Substitutions in a minibinder against dihydrofolate reductase

The target is dihydrofolate reductase from unclassified Candidatus Gracilibacteria.

Target sequence: MKITAILAMTEKRVIGRDNELAWHIPEDLMRFKNLTLGQVVIMGRNTFFSIPEKFRPLRGRRNIVLTREKIENVECFADISEMLRALKNEQRKIFVIGGASLYNQFFEKNLIDSVELTLLKKDFSGNIFVNEFRQNFEEISRQEFSDGYFISLIRKNG

Starting binder: PEEEFKKANLFNANFALMMAEDPEDIEYAIRMYEKLKKRLEKELKKKKDPDTERKLKILKEAFEYFKKLHF

Here is the predicted structure of the unmutated complex.
């Protein structure tokens, strides 16, 4: 089982601002769609409810929400260990798609095998951060676009 | 559904524009876009505000991308 974090951030690791993203980049959202379609997506409760009602759960993907709450029409797990046991036979790619608390939990537990990182050129201000994680990963490629870089990272010494 | 369109913001409007697939999605995305655009334009008529101008520019750029995807 391989788990990939997919996230966008500034150089100071800002991933958001109170109740909305600090930026809106269509190319990044299209990248997200193209990478995750047909796969598994894991998210926190707040991220799930940030998706417009018509589009949640995300169609064409296995949606999993880390929450103690029961949410109609979506798989919920109260903790990461229970979730991982339910995924042991999963053959699809598995993406962690946010929010900050979930990214930080998965990084802290060393559960992330690779990162599809969007690194923004602009220093957008915000109050939602991901903790430092890049020291544990090796960059294997990058592609520049108008607003930043799409960077693929893989775990060091696995 | 009308209550959701009143709550349109850059995130959910952009999300709808980029994730739309079938004709109902496309109609929904256009309505989200139109509601937000009209609200931002009204705000600019009342008070010139750089942040509102930025949001409107971003929204219009997302809509141009949406049009390339579907038309």
């Amino acid at each position: 089982m391989k788990i990939t974090a997919i996230l966008a951030m500034t150089e100071k690791r800002v991933i958001g601002r109170d109740n909305e993203l600090a930026w809106h980049i269509p190319e990044d959202l299209m990248r997200f769609k193209n990478l995750t379609l047909g796969q598994v997506v894991i998210m926190g409760r707040n991220t799930f409810f940030s998706i417009p009602e018509k589009f949640r759960p995300l169609r064409g993907r296995r949606n999993i929400v880390l929450t103690r709450e029961k949410i109609e029409n979506v798989e919920c797990f109260a903790d990461i260990s229970e979730m991982l046991r339910a995924l042991k036979n999963e053959q699809r790619k598995i993406f962690v798609i946010g929010g900050a608390s979930l990214y930080n939990q998965f990084f802290e537990k060393n559960l992330i095998d690779s990162v599809e990182l969007t690194l923004l050129k602009k220093d957008f201000s915000g109050n939602i951060f991901v903790n430092e994680f890049r020291q544990n990963f090796e960059e294997i490629s990058r592609q520049e676009f108008s607003d930043g870089y799409f960077i693929s990272l893989i775990r060091k010494n696995g | 559904p009308e209550e959701e369109f009143k709550k349109a913001n850059l995130f959910n409007a952009n999300f709808a524009l980029m994730m739309a697939e079938d004709p109902e999605d496309i109609e929904y995305a256009i309505r989200m876009y139109e509601k937000l655009k009209k609200r931002l334009e009204k705000e600019l008529k009342k008070k010139k505000d750089p942040d509102t101008e930025r949001k409107l520019k971003i929204l219009k750029e997302a809509f141009e991308y949406f049009k390339k995807l579907h038309f």

All structures and binding effects here are computed predictions, not measurements.

Round 1. With p.Tyr28Gln, predicted affinity falls. Tyr28, in the binder's third helix, lies against target Pro52, Lys54 and Phe55, whereas glutamine keeps only Lys54. A flexible amide is probably a poor substitute for a ring on this largely nonpolar patch.

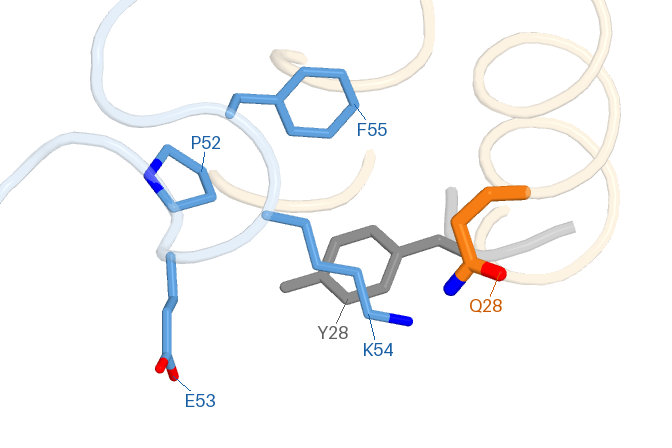
p.Tyr28Gln beside target Pro52, Lys54 and Phe55, with the old side chain gray, the new one orange and target residues blue. These views use one predicted model apiece and draw its polar contacts as dashes; the text follows the consensus of the predictions, so the two can differ.

Round 2. Predicted affinity is lower for p.Leu10Gly/p.Phe11Tyr, both in helix 2. Glycine gives up leucine's packing on target His24. Tyr11 hydrogen-bonds to the backbone of target Arg17 and Glu20 but loses phenylalanine's contact with Ser50. Lost packing or glycine's weak helix propensity may outweigh the new bonds, though neither substitution is tested alone.

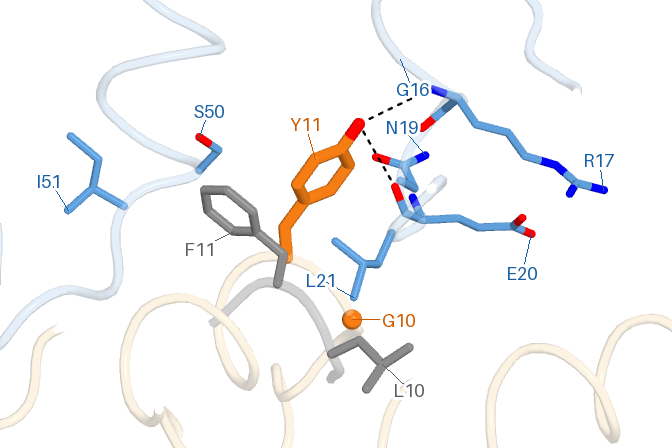
p.Leu10Gly/p.Phe11Tyr near target Arg17, Glu20, Leu21 and Ser50.

Round 3. p.Asp25Asn lowers predicted affinity. The aspartate in helix 3 forms salt bridges with target Lys54 and Arg59, while asparagine retains only the packing on target Phe55. The two side chains are nearly the same size, so the charge is likely what matters.

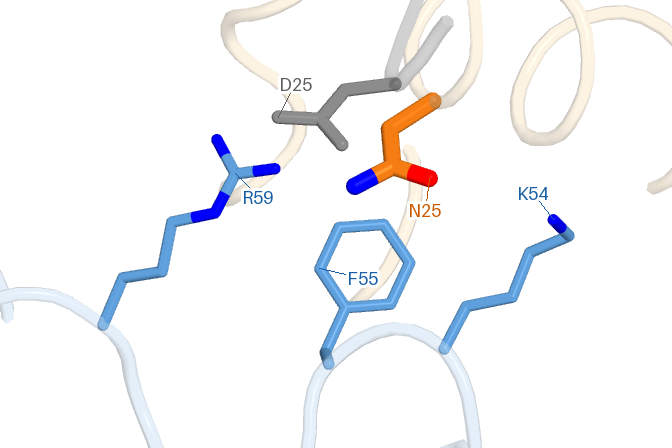
p.Asp25Asn with target Lys54, Phe55 and Arg59.

Round 4. Predicted affinity falls sharply with p.Ala16Arg/p.Glu21Pro. In the parent, Ala16 sits against target Phe55, and Glu21, in a loop, grazes target Lys33. The variant cannot be placed reliably on the target. Arginine could crowd the interface or proline could distort the loop, but there are no trustworthy contacts to check.

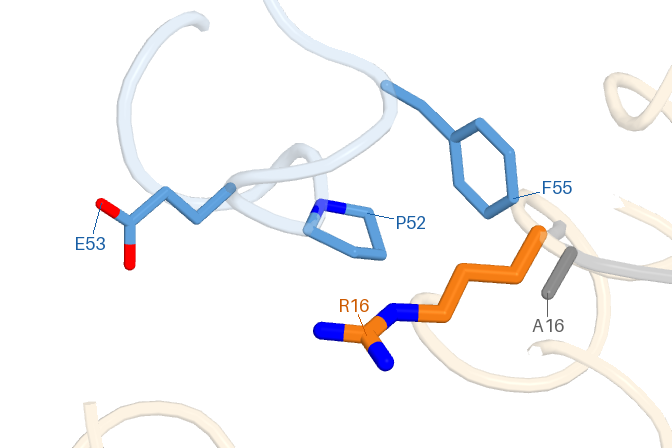
p.Ala16Arg near target Pro52, Glu53 and Phe55.

Round 5. p.Tyr65Phe leaves predicted affinity about the same. This helix 4 ring stays on target Pro26 and trades Met30 for Glu27, suggesting that the hydroxyl is dispensable. The starting design remains the parent.

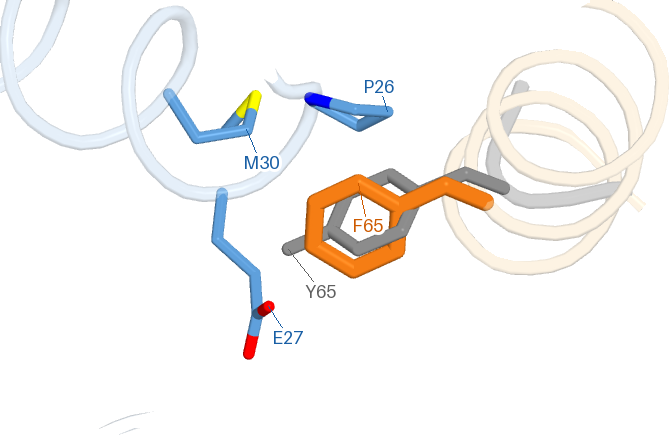
p.Tyr65Phe with target Pro26, Glu27 and Met30.

Round 6. For p.Leu10Asp/p.Phe15Tyr, predicted affinity is much lower. Asp10 loses leucine's hold on target His24 and finds no stable partner. Tyr15 keeps target Ile51, Pro52 and Phe55 but misses Leu58, and the binder shifts. Replacing a packed leucine with a short, charged side chain is a plausible cause, although the pair cannot be separated here.

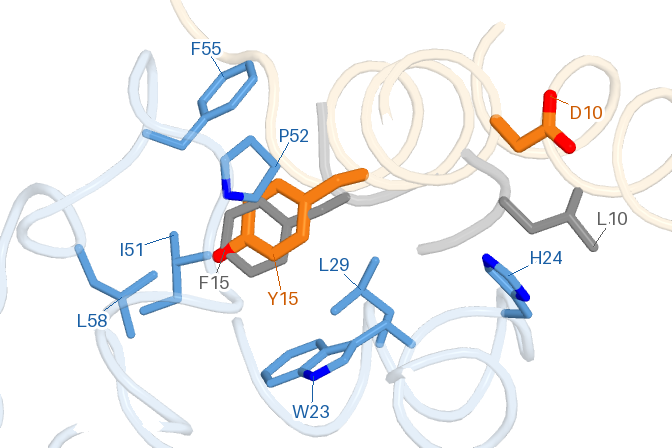
p.Leu10Asp/p.Phe15Tyr with target His24, Ile51, Pro52, Phe55 and Leu58.

Round 7. p.Tyr28Ile/p.Ile58Gly brings a steep fall in predicted affinity. Ile28 only brushes target Lys54, leaving Pro52 and Phe55 without the ring. Gly58 drops isoleucine's packing on target His24 and may loosen helix 4. Both could contribute, and together with round 1 this suggests that position 28 needs an aromatic ring's breadth.

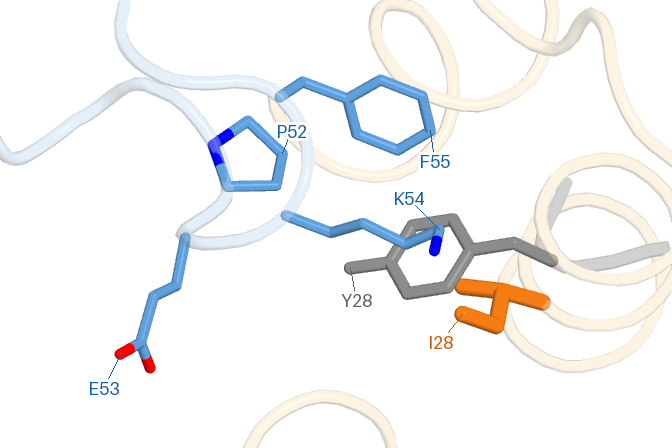
p.Tyr28Ile beside target Pro52, Lys54 and Phe55.

Round 8. Predicted affinity is essentially unchanged by p.Glu24Gln, and the parent stays. The salt bridge from this helix 3 position to target Lys54 fades to a glancing contact. It apparently adds little, perhaps because binder Asp25 already pairs with that lysine.

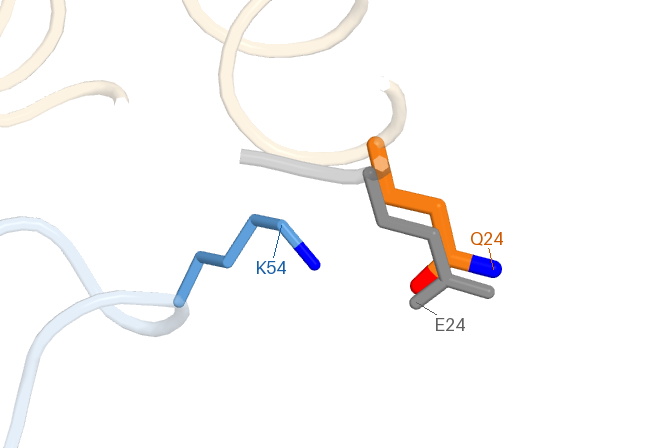
p.Glu24Gln next to target Lys54.

Round 9. With p.Asn14Thr, predicted affinity holds level. Asparagine in helix 2 skims target His24 and Leu29, and threonine is just as loosely placed against Trp23 and Leu29. Elsewhere, helix 4 gains contacts with target Pro26 and Glu27 while binder Met19 loses target Leu29, so gains and losses may cancel. The substitution is not kept.

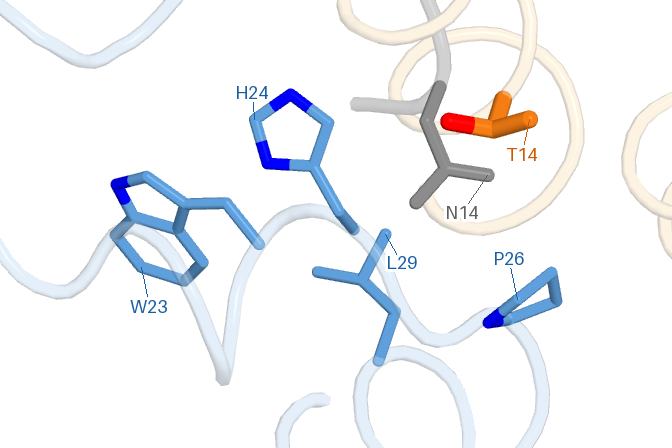
p.Asn14Thr near target Trp23, His24 and Leu29.

Round 10. p.Met18Leu/p.Glu21Tyr gives lower predicted affinity. Leu18 keeps methionine's packing on target Pro26, Leu29 and Met30 and adds a backbone hydrogen bond to Lys33. Tyr21 leaves that lysine and makes only slight contact with target Leu37 and Arg59. The binder shifts, and its Asn12 comes off target Pro52. That rearrangement may be the cost, but it cannot be assigned to either substitution.

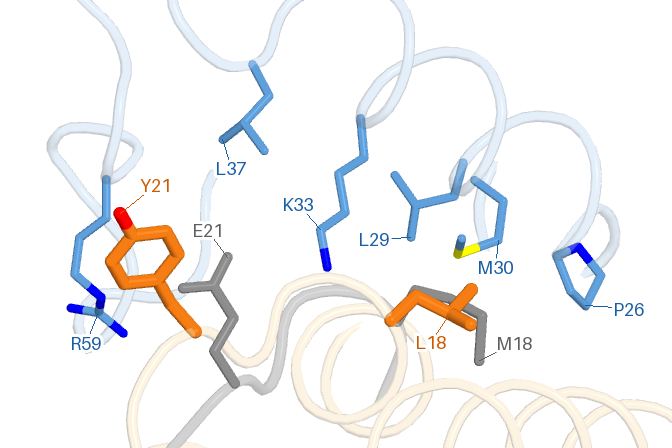
p.Met18Leu/p.Glu21Tyr with target Pro26, Leu29, Met30, Lys33, Leu37 and Arg59.

Round 11. Predicted affinity rises with p.Glu24Asp/p.Ile58Asp, which becomes the parent. Asp24 loses the salt bridge to target Lys54, and Asp58 has only marginal contact with target His24, where isoleucine packs. These contacts do not explain the gain, and neither substitution can take the credit alone.

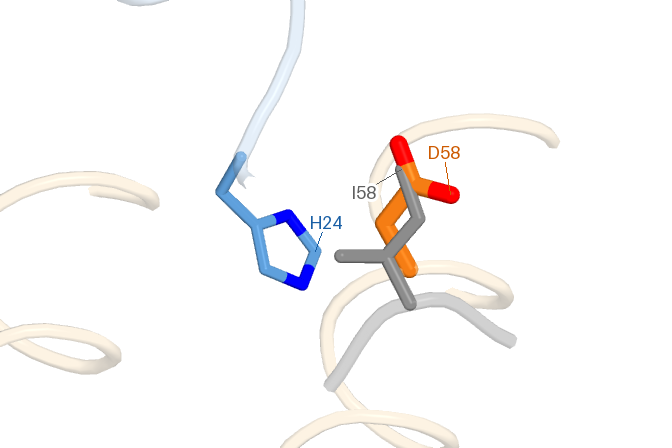
p.Ile58Asp beside target His24.

Round 12. p.Ala20Tyr makes predicted affinity fall a long way. The loop alanine lies just within reach of target Phe55. Tyr20 makes a backbone hydrogen bond to target Lys33, and binder Glu21 and Asp22 gain salt bridges to target Arg61 and Arg59. However, binder Met19 loses target Leu29 and Phe55, and binder Phe15 also loses Leu29. The bulky ring seems to disturb nonpolar packing that the polar gains cannot replace.

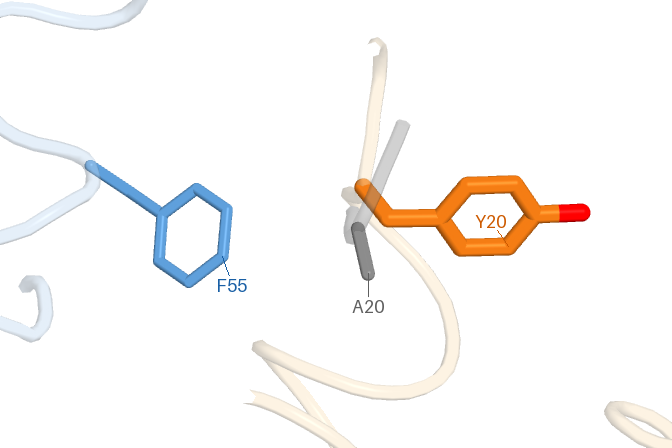
p.Ala20Tyr near target Phe55.

Round 13. Predicted affinity is higher with p.Asn12Gln, and it is carried forward. Glutamine preserves this helix 2 position's packing on target Pro52 and adds a hydrogen bond to the backbone of Ser50. The extra methylene probably gives the amide the reach it needs.

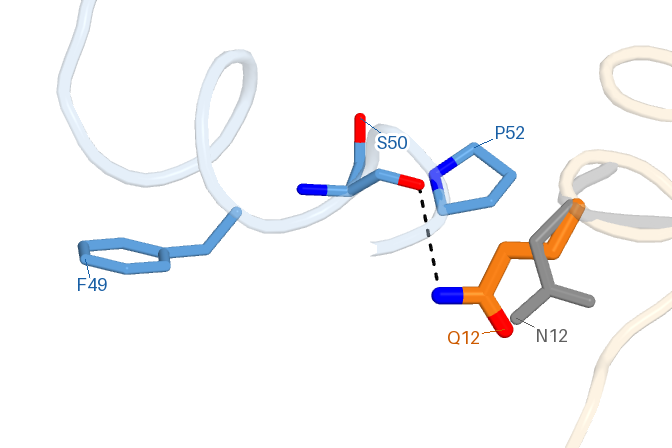
p.Asn12Gln with target Phe49, Ser50 and Pro52.

Round 14. p.Phe15Tyr/p.Ala16Ser makes no clear difference to predicted affinity and is not kept. Tyr15 exchanges target Ile51 for Leu29 while holding Pro52, Phe55 and Leu58. Ser16 meets target Phe55 more lightly than alanine does. Tyrosine can apparently fit here, which points toward Asp10 as the problem in round 6, though the backgrounds differ.

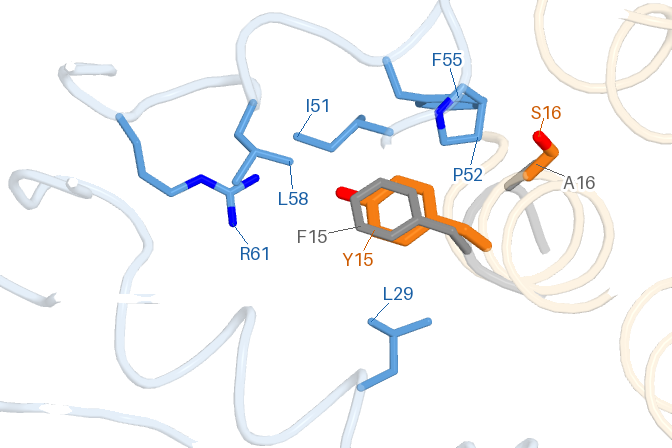
p.Phe15Tyr/p.Ala16Ser with target Leu29, Ile51, Pro52, Phe55 and Leu58.

Round 15. p.Pro1Ser/p.Asn14Val raises predicted affinity and becomes the parent. Ser1 faintly contacts target Glu53, where proline has no lasting partner. Asn14 packs only on target His24 in the previous parent, while valine adds Pro26 and Leu29. Binder Arg54 also gains a salt bridge to target Glu20. Since similarly shaped threonine makes no difference in round 9, a fully nonpolar side chain may be the advantage, but valine is not tested alone.

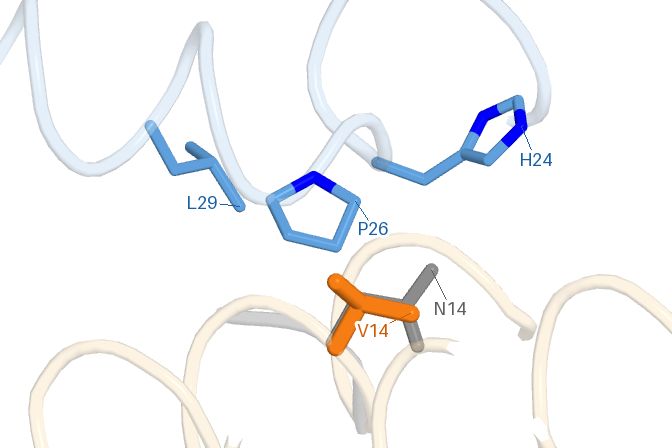
p.Asn14Val against target His24, Pro26 and Leu29.

Round 16. With p.Glu4Leu/p.Asp24Asn, predicted affinity is lower. Glu4, in helix 1, packs on target Glu53 and hydrogen-bonds to its backbone despite their like charges, whereas leucine hardly reaches it. Position 24 only brushes target Lys54 before and after. Binder Tyr28 also loses a hydrogen bond to the Glu53 backbone, and binder Val14 comes off target Pro26. These combined losses may explain the fall.

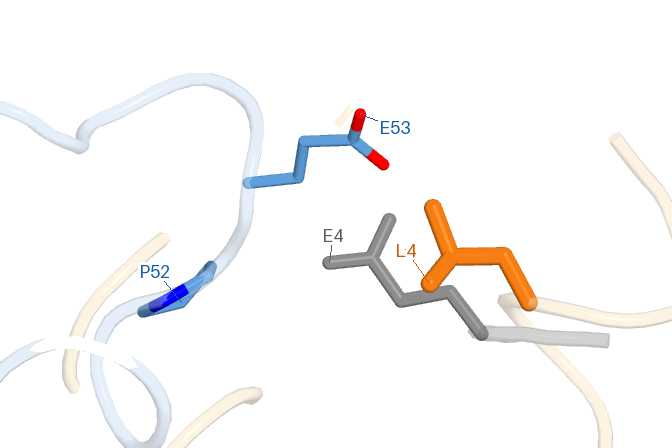
p.Glu4Leu beside target Pro52 and Glu53.

The best design is the round 15 parent, p.Pro1Ser/p.Asn12Gln/p.Asn14Val/p.Glu24Asp/p.Ile58Asp. Its predicted affinity is far higher than the starting design's, and its interface is modelled with confidence.

Final binder: SEEEFKKANLFQAVFALMMAEDPDDIEYAIRMYEKLKKRLEKELKKKKDPDTERKLKDLKEAFEYFKKLHF

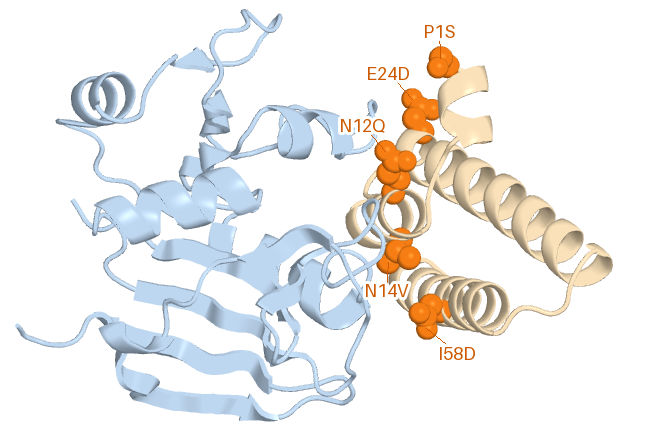
The final complex, with the target pale blue, the binder pale orange and side chains that differ from the start as orange spheres.

The predictions favor a nonpolar face on helix 2. Binder Leu10, Phe11, Val14, Phe15, Met18 and Met19 together cover target Trp23, His24, Pro26, Leu29, Met30, Ile51, Pro52, Phe55 and Leu58. Aromatic rings suit binder position 28, over target Pro52 and Phe55, and position 65, over target Pro26, where phenylalanine does about as well as tyrosine.

Among polar contacts, they favor a negative charge at binder position 25 for target Lys54 and Arg59, and glutamine at 12 for the target Ser50 backbone. A salt bridge from position 24 looks optional. In the final model, binder Asp58 hydrogen-bonds to target His24, and binder Arg54 and Lys55 pair with target Glu20, though these contacts are not tested individually.

The predictions argue against losing the ring at 28, neutralizing 25 or adding bulk at 20. On the weaker evidence of paired substitutions, they also favor keeping Glu4, Leu10, Glu21 and a small residue at 16. New hydrogen bonds and salt bridges do not appear to pay when they come at the expense of nonpolar packing.